Side-chain swaps in a nanobody against a YcxB family protein

The starting design was a 118-residue nanobody modelled against a YcxB family protein from Comamonas, with its CDR3 loop lying across target strands and helices.

Target: MSQARMTALSYQITEAQFIAAQRLHVSFKSPAQKLLRLMTCALSLFIIASSLYKGPYWFALAGLLGLIYPWITWTLTQLPQLLDTYRNTPALHEQFHAELRDGQLLTGPDSEGRLPWDHIIAWAEDEHSLLLYLQPQYFLIFPKEAAPGSQFITPLREQLIKNSIQKRC

Starting binder: QVKLEESGGGLVQAGGSLRLSCAASGSTDGIILMGWFRQAPGKEREFVADIMILTGRLYYADSVKGRFTIYRDNYKNTVYLQMNSLKPEDTAVYYCNAMLRYTTSRYWGQGTQVTVSS

Co-folded model of the target and the binder:
């Protein structure tokens, strides 16, 4: 088999893959955000316990909302905005190409554009995708479903590690 | 779609200077990286310089560091490449490119010829 077919990826990003990549991106929380969430959860649990013990029982609902509000805000605000972004950005629906050749990442049709490793400041990965960060809020999406058997993703990960590019936690 | 239009190429003697410009038009909101590649006859396209659009971070190939300067016009979607101390080996077709966020798509201009005579 041709080595180029095992190290090259040609793909489209589906709506589901875009949402999955964005969910990975927003999952990285600062220490301050983690502390705020912990404090909010602790307060919410205290309100629930106090309401059930002495009343008024209506405050238990407020405590419950404090526990689940991130899920509510994701579902009602963030997800619709991400869907609108995907649907109104025609460039996201194009066929994309990437190739690893001789330790270099090549992009675009016919592998015409080299992306030097010093442009990449970080990377992240979950079960659905690998993200390459060019800036803290701007990243490229490599869906794992587009790469049979992880043959592109595994060499890419190895090159990222070899070049000492930081993985986001 | 993004459309890129280069200008400023031409013939210059060794040691001279040229300034290339690249204007982006169309749906430019997603552009994160603009820059220049060049291709000499019979060779692969090679990276010259890039600028990160929002942060202004600059990147140069080793062969052009200290001689070429890339910069951006804040009021236009235009990126410039100032080429100083030109050498005959800088002779190539210079292509503007833009990369969009989320994808590996690249958009290319038509190219502008730069010829450096000795």
């Amino acid at each position: 088999m041709s080595q180029a077919r095992m190290t090259a990826l040609s793909y489209q990003i589906t709506e589901a893959q875009f949402i999955a990549a964005q969910r990975l991106h927003v999952s990285f929380k600062s220490p301050a955000q983690k502390l705020l969430r912990l404090m909010t959860c602790a307060l919410s649990l205290f309100i629930i316990a106090s309401s059930l013990y002495k009343g008024p029982y209506w405050f238990a609902l407020a405590g419950l909302l404090g526990l689940i509000y991130p899920w509510i805000t994701w579902t009602l605000t963030q997800l619709p905005q991400l869907l609108d972004t995907y649907r109104n950005t025609p460039a996201l629906h194009e066929q994309f190409h990437a190739e690893l050749r001789d330790g270099q990442l090549l992009t675009g049709p016919d592998s015409e554009g080299r992306l030097p490793w010093d442009h990449i400041i970080a990377w992240a990965e979950d079960e659905h995708s690998l993200l390459l960060y060019l800036q803290p809020q701007y990243f490229l999406i490599f869906p794992k479903e587009a790469a049979p058997g992880s043959q592109f993703i595994t060499p890419l990960r190895e090159q990222l590690i070899k070049n000492s590019i930081q993985k986001r936690c | 779609q993004v459309k890129l239009e280069e200008s400023g190429g031409g013939l210059v003697q060794a040691g001279g200077s040229l300034r290339l410009s690249c204007a982006a038009s169309g749906s430019t909101d997603g552009i994160i990286l603009m820059g220049w590649f060049r291709q000499a006859p019979g060779k692969e396209r090679e990276f010259v310089a890039d600028i990160m659009i929002l942060t202004g971070r600059l990147y140069y190939a080793d062969s052009v560091k200290g001689r070429f300067t890339i910069y951006r016009d804040n009021y236009k979607n235009t990126v410039y490449l100032q080429m100083n101390s030109l050498k005959p080996e800088d002779t190539a077709v210079y292509y503007c490119n833009a990369m969009l966020r989320y994808t590996t798509s690249r958009y290319w201009g038509q190219g502008t010829q730069v010829t450096v005579s000795s």

Residues were numbered sequentially along each chain, not by an antibody scheme. Binder Tyr102 paired its backbone with target Phe139 and Ile141, while CDR1 and CDR2 met target His119, Leu134 and Tyr138. All structures and outcomes were computed, and none was checked by experiment.

The first mutant had tryptophan in place of Met52, alanine in place of Leu100, aspartate in place of Tyr102 and lysine in place of Ser105. The tyrosine had nestled among target Phe18, Leu92, Phe139 and Ile141. The binder's predicted hold was far weaker. No reliable pose emerged, possibly because charge suited that hydrophobic pocket poorly.

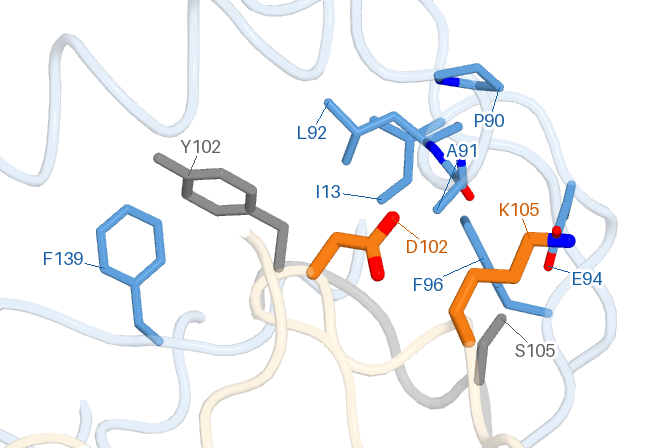
Aspartate 102 and lysine 105, overlaid on the earlier pose near target Leu92 and Phe96, with old side chains gray, new ones orange and target residues blue. Dashes in these pictures mark polar contacts in a single prediction; the description keeps to bonds found in a majority of the models.

With tryptophan in place of Leu33, a CDR1 residue resting on target His119, the binder was predicted to bind less avidly. It could not be placed with confidence, so the cause remained unclear.

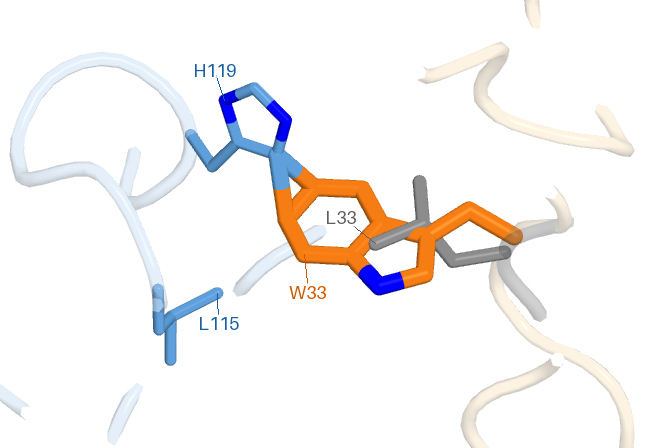
Tryptophan 33 beside target Leu115 and His119.

Tyrosine in place of Arg101, which lay against target Tyr138, came with isoleucine in place of the pocket residue Tyr102. Predicted recognition deteriorated sharply. The pose was uncertain, and losing the ring at 102 was one possible cause.

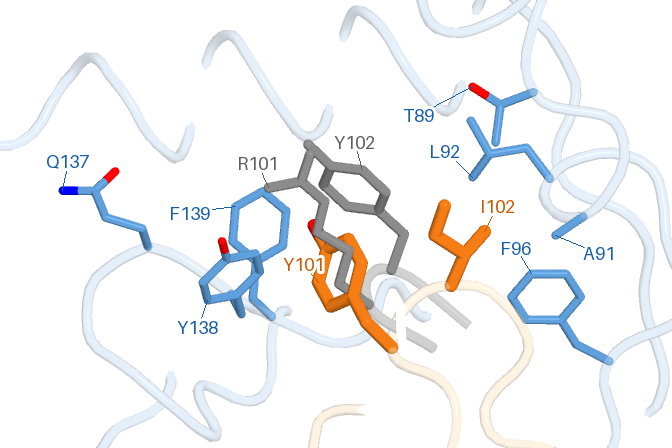
Tyrosine 101 and isoleucine 102 near target Tyr138 and Phe139.

Asparagine in place of Asp50 and serine in place of Tyr59 altered two partners of target His119. They accompanied methionine in place of Thr103 and aspartate in place of Arg106, both in CDR3. Together they greatly impaired predicted binding, leaving no dependable pose and no way to apportion the loss.

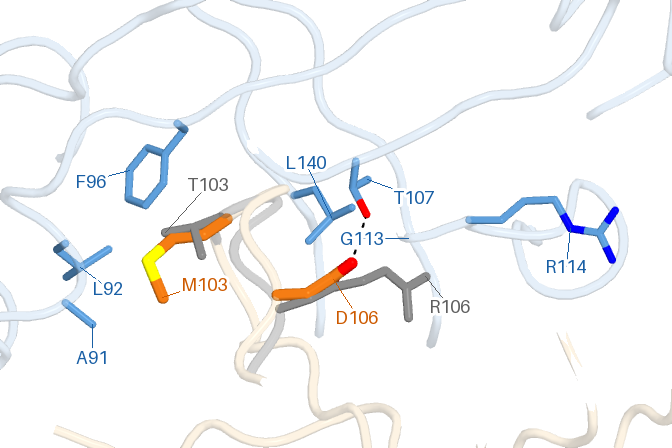
Methionine 103 and aspartate 106 near target Phe96 and Thr107.

The next mutant carried isoleucine in place of Thr103, which touched target Leu92 and Phe96, and glutamine in place of Arg106, which hydrogen-bonded to target Thr107 and the Arg114 backbone. The modelled interface was more stable, and this became the current lead. Isoleucine also reached target Ala91, and glutamine kept both bonds, although binder Arg45 lost its salt bridge to target Glu112. A better match to the nonpolar patch may have helped, but neither swap was tested alone.

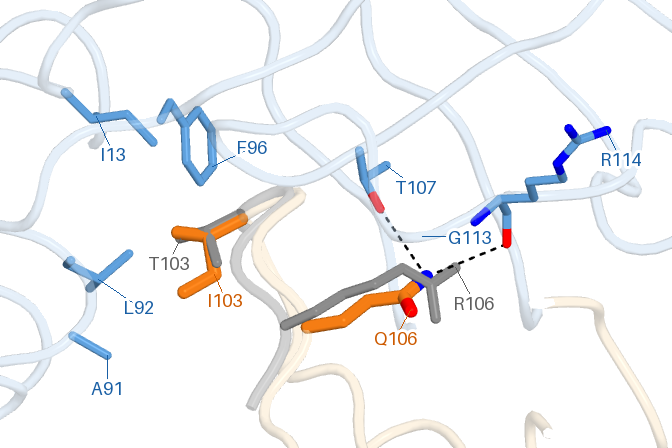
Isoleucine 103 and glutamine 106 with target Ala91, Leu92, Phe96 and Thr107.

The lead then received valine in place of Ile32, lysine in place of Tyr59, histidine in place of Tyr107 and methionine in place of Thr104. That threonine had hydrogen-bonded to the backbone of target His97. The mutant was expected to bind far worse. Methionine touched more of the target, including Leu105 and Leu115, but lacked that bond, while positions 32 and 59 lost packing on target Leu134 and Asp118, respectively. Extra contact apparently did not compensate.

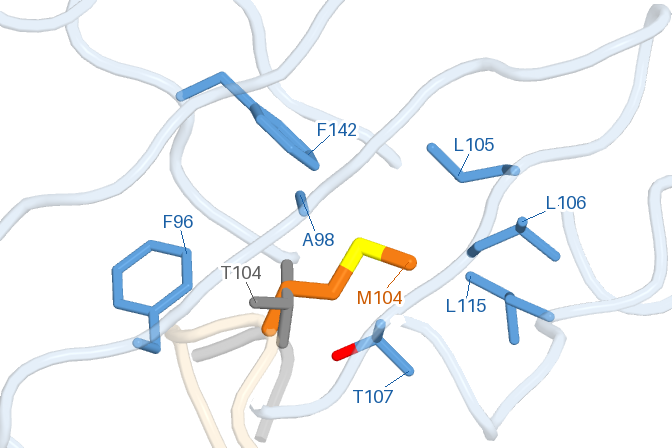
Methionine 104 among target Phe96, Leu105, Leu115 and Phe142.

Tryptophan in place of Tyr102 enlarged a ring that occupied the hydrophobic pocket and hydrogen-bonded to target Gln22. The predicted hold was stronger, making this the current lead. Tryptophan gave up target Gln22 and gained Thr85, retaining the other pocket contacts and the backbone pairing. Its broader ring probably filled the space well enough to outweigh the lost bond.

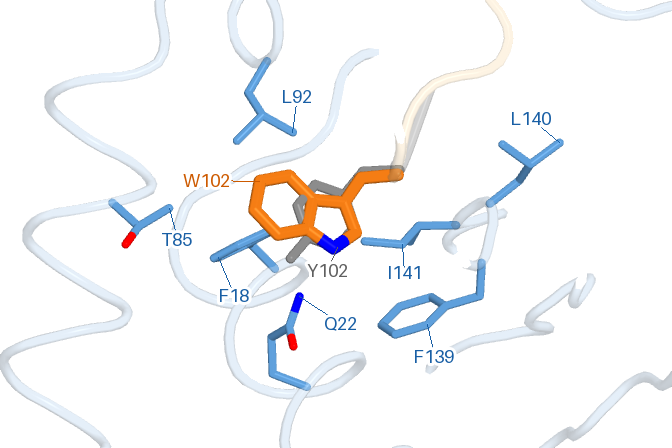
Tryptophan 102 among target Phe18, Gln22, Thr85, Leu92 and Ile141.

Another mutant combined leucine in place of Ile32, tyrosine in place of Asp50, glycine in place of Ile53 and isoleucine in place of Tyr59. The old residues had contacted target Asp118, His119, Leu134, Gln135 and Tyr138. Much less avid binding was predicted. No convincing pose formed, perhaps because the contacts around target His119 were disrupted.

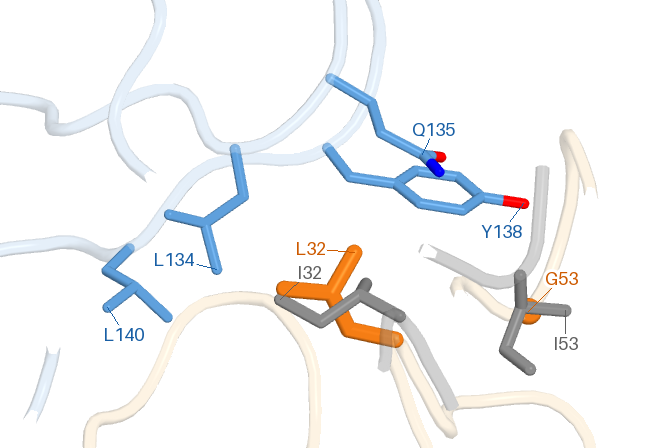
Leucine 32 and glycine 53 near target Leu134, Gln135 and Tyr138.

Serine in place of Asp50 was joined by phenylalanine in place of Trp102, arginine in place of Ser105 and glycine in place of Gln106. The aspartate and glutamine had hydrogen-bonded to target His119 and Thr107. Predicted recognition fell steeply, with no trustworthy pose. Losing those bonding groups while shrinking the pocket ring may have contributed.

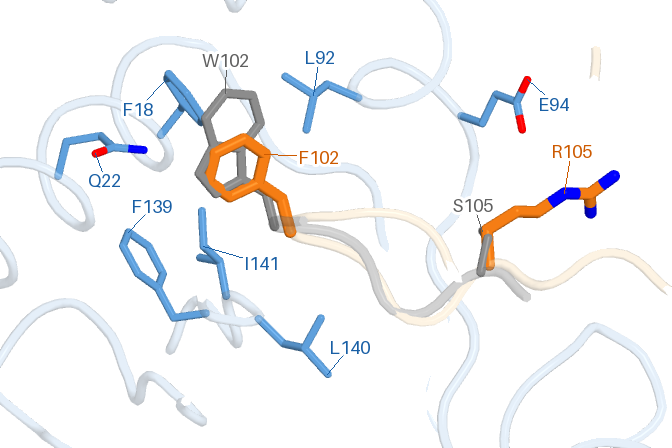
Phenylalanine 102 and arginine 105 near target Phe18, Leu92 and Glu94.

Valine in place of Ile32 shortened a side chain lying against target Leu134 and Tyr138. It had essentially no effect on predicted binding and was not carried forward. Both contacts and a backbone hydrogen bond to target Gln135 persisted, suggesting that the extra carbon was dispensable.

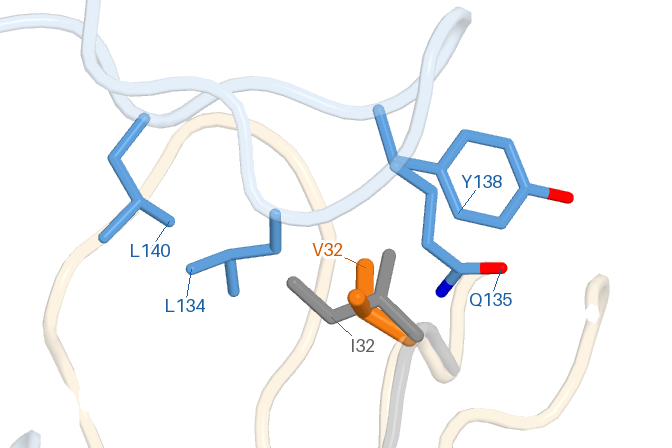
Valine 32 beside target Leu134, Gln135 and Tyr138.

Valine in place of Ile32 recurred with glycine in place of Leu33, lysine in place of Arg57 and aspartate in place of Ile103, which covered target Ala91, Leu92 and Phe96. The modelled interface was far less stable, and its geometry was unresolved. Charge on that nonpolar patch was a plausible cause.

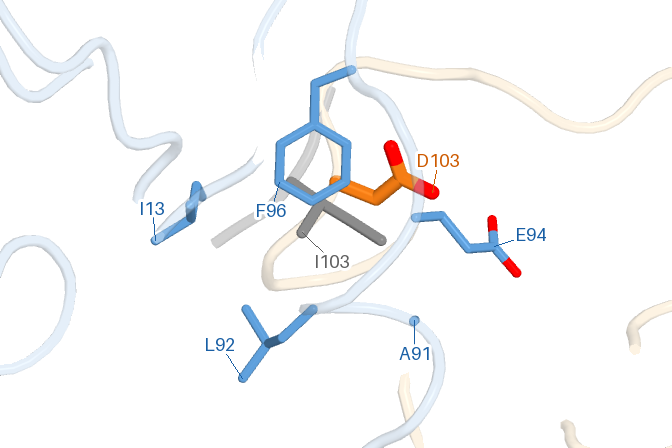
Aspartate 103 near target Ala91, Leu92 and Phe96.

The lead was next given phenylalanine in place of Ile31, glutamine in place of Thr55, arginine in place of Thr104 and asparagine in place of Gln106. The latter three had hydrogen-bonded to target Gln135, Tyr11 and Thr107, respectively. The mutant was expected to bind far worse. It had no reliable placement, and arginine may have been too bulky at 104.

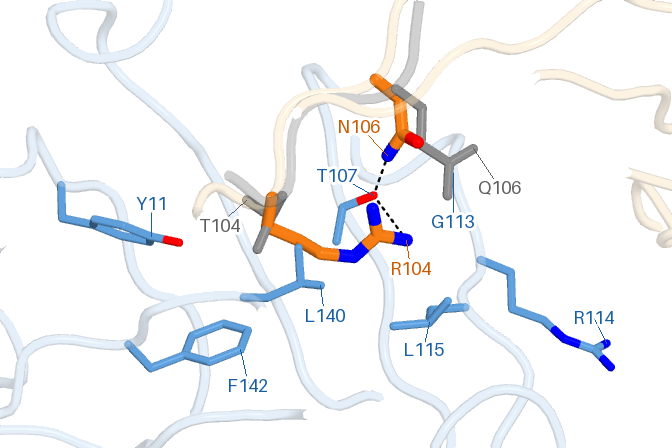
Arginine 104 and asparagine 106 near target Tyr11, Thr107 and Phe142.

Serine in place of Asp50 and glutamate in place of Tyr59 came with glutamate in place of Arg101 and leucine in place of Ile103. The tyrosine had leaned on target Asp118 and His119. The predicted hold was far weaker. Without a credible pose, repulsion between the new Glu59 and target Asp118 remained conjecture.

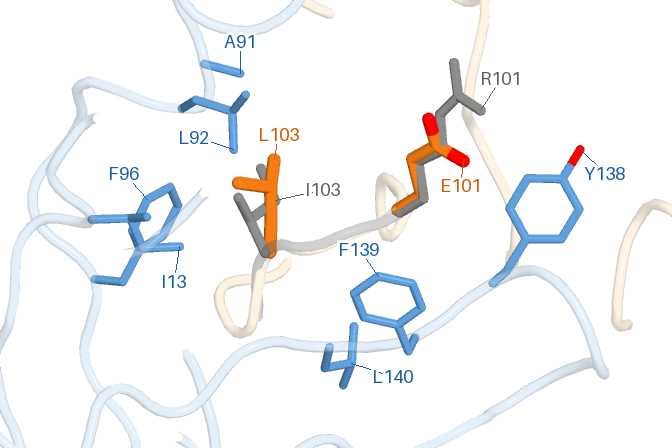
Glutamate 101 and leucine 103 near target Tyr138, Leu92 and Phe96.

Valine in place of Ile53, which only grazed target Gln135, was paired with histidine in place of Thr104, which sat against target Thr107 and Phe142. The binder was predicted to bind less avidly. Histidine kept the hydrogen bond to target Tyr11 and touched more residues, but binder Gln106 lost its bond to target Thr107. The larger side chain may have shifted the loop.

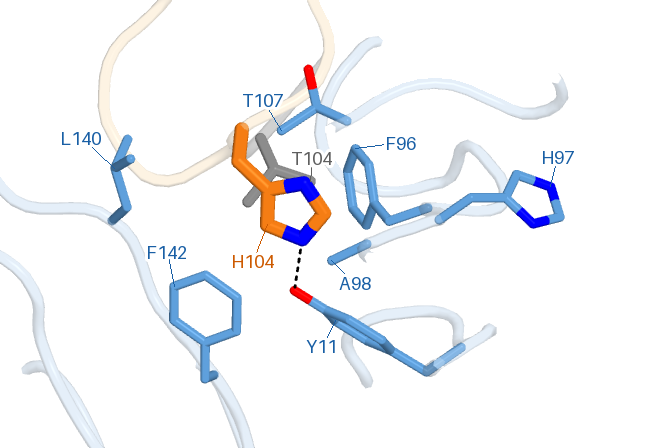
Histidine 104 among target Tyr11, Phe96, Thr107 and Phe142.

Serine in place of Ile103 changed only the residue covering target Ala91, Leu92 and Phe96. Predicted recognition deteriorated greatly. Serine scarcely reached the target, and binder residues 32, 54 and 55 lost their backbone hydrogen bonds to target Gln135. Nonpolar bulk here seemed to help seat the other loops too.

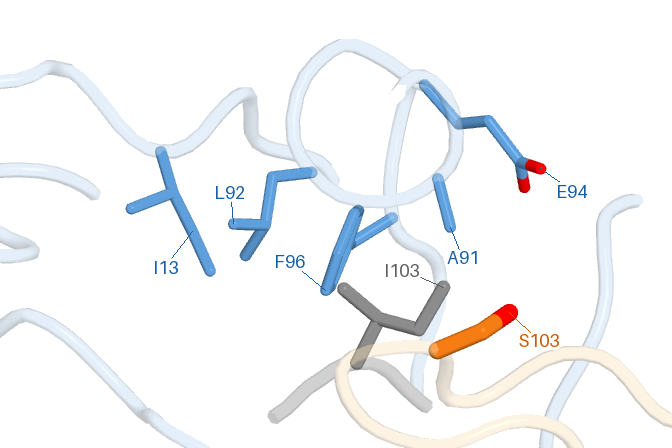
Serine 103 near target Leu92, Glu94 and Phe96.

Tyrosine in place of Ile32 and of Arg57 was combined with asparagine in place of Tyr59 and glutamine in place of Trp102, the occupant of the hydrophobic pocket. These swaps severely impaired predicted binding. No firm pose was found, as with every other mutant lacking an aromatic ring at 102.

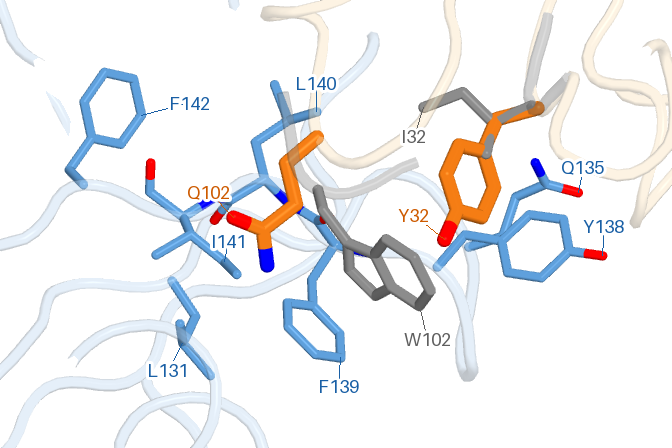
Glutamine 102 and tyrosine 32, overlaid on the earlier pose near target Tyr138, Phe139 and Ile141.

Valine in place of Ile32 and tryptophan in place of Leu33 were combined with leucine in place of Met99 and arginine in place of Ser105. Binder Leu33 had only brushed target His119 and Leu134, while the methionine and serine touched target Leu140 and Phe96, respectively. The modelled interface was more stable, and this became the current lead. Tryptophan packed against target Leu115, His119 and Leu134, arginine added a salt bridge to target Glu94, and the other two positions kept their contacts. Either addition could have helped, but tryptophan 33 alone had fared worse in the starting design, so its effect probably depended on its surroundings.

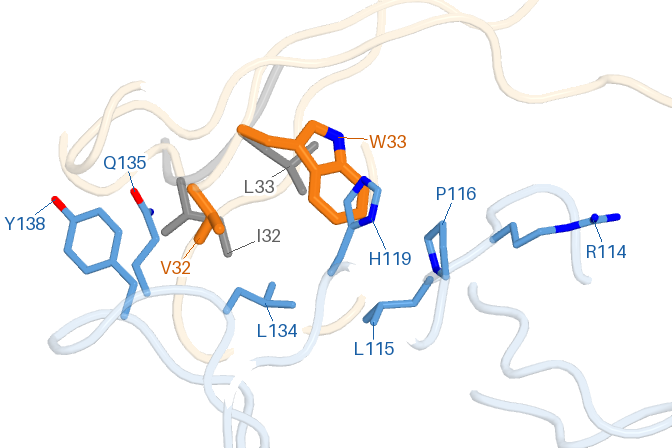
Valine 32 and tryptophan 33 beside target Leu115, His119, Leu134 and Tyr138.

This mutant was the best overall, with a confidently modelled interface and far better predicted binding than the start. It carried the new residues Val32, Trp33, Leu99, Trp102, Ile103, Arg105 and Gln106.

Final binder: QVKLEESGGGLVQAGGSLRLSCAASGSTDGIVWMGWFRQAPGKEREFVADIMILTGRLYYADSVKGRFTIYRDNYKNTVYLQMNSLKPEDTAVYYCNALLRWITRQYWGQGTQVTVSS

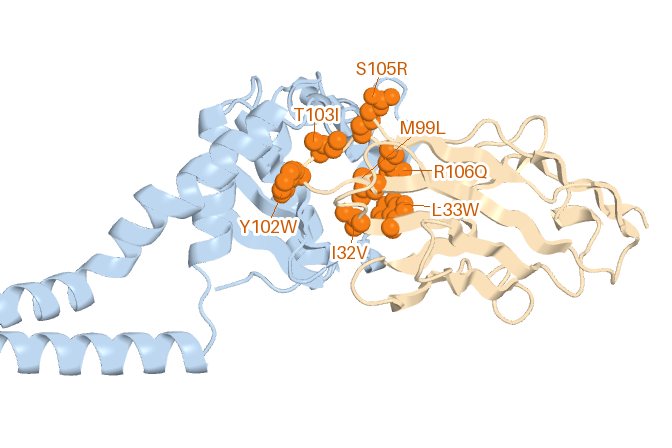
The final complex, with the target pale blue, the binder pale orange and side chains changed from the start as orange spheres.

The predictions favored a binder anchored through CDR3, with tryptophan at 102 in the hydrophobic pocket and isoleucine at 103 over target Leu92 and Phe96. Single swaps supported both preferences, and showed that either valine or isoleucine served at 32. Combined swaps pointed less firmly to a small threonine at 104, hydrogen-bonding glutamine at 106, and arginine at 105 facing target Glu94, together with tryptophan at 33. They also favored keeping binder Asp50 and Tyr59 beside target His119. The choices to avoid were small polar or charged residues at 103 and, more tentatively, nonaromatic residues at 102 and bulky ones at 104, even when that bulk added contacts.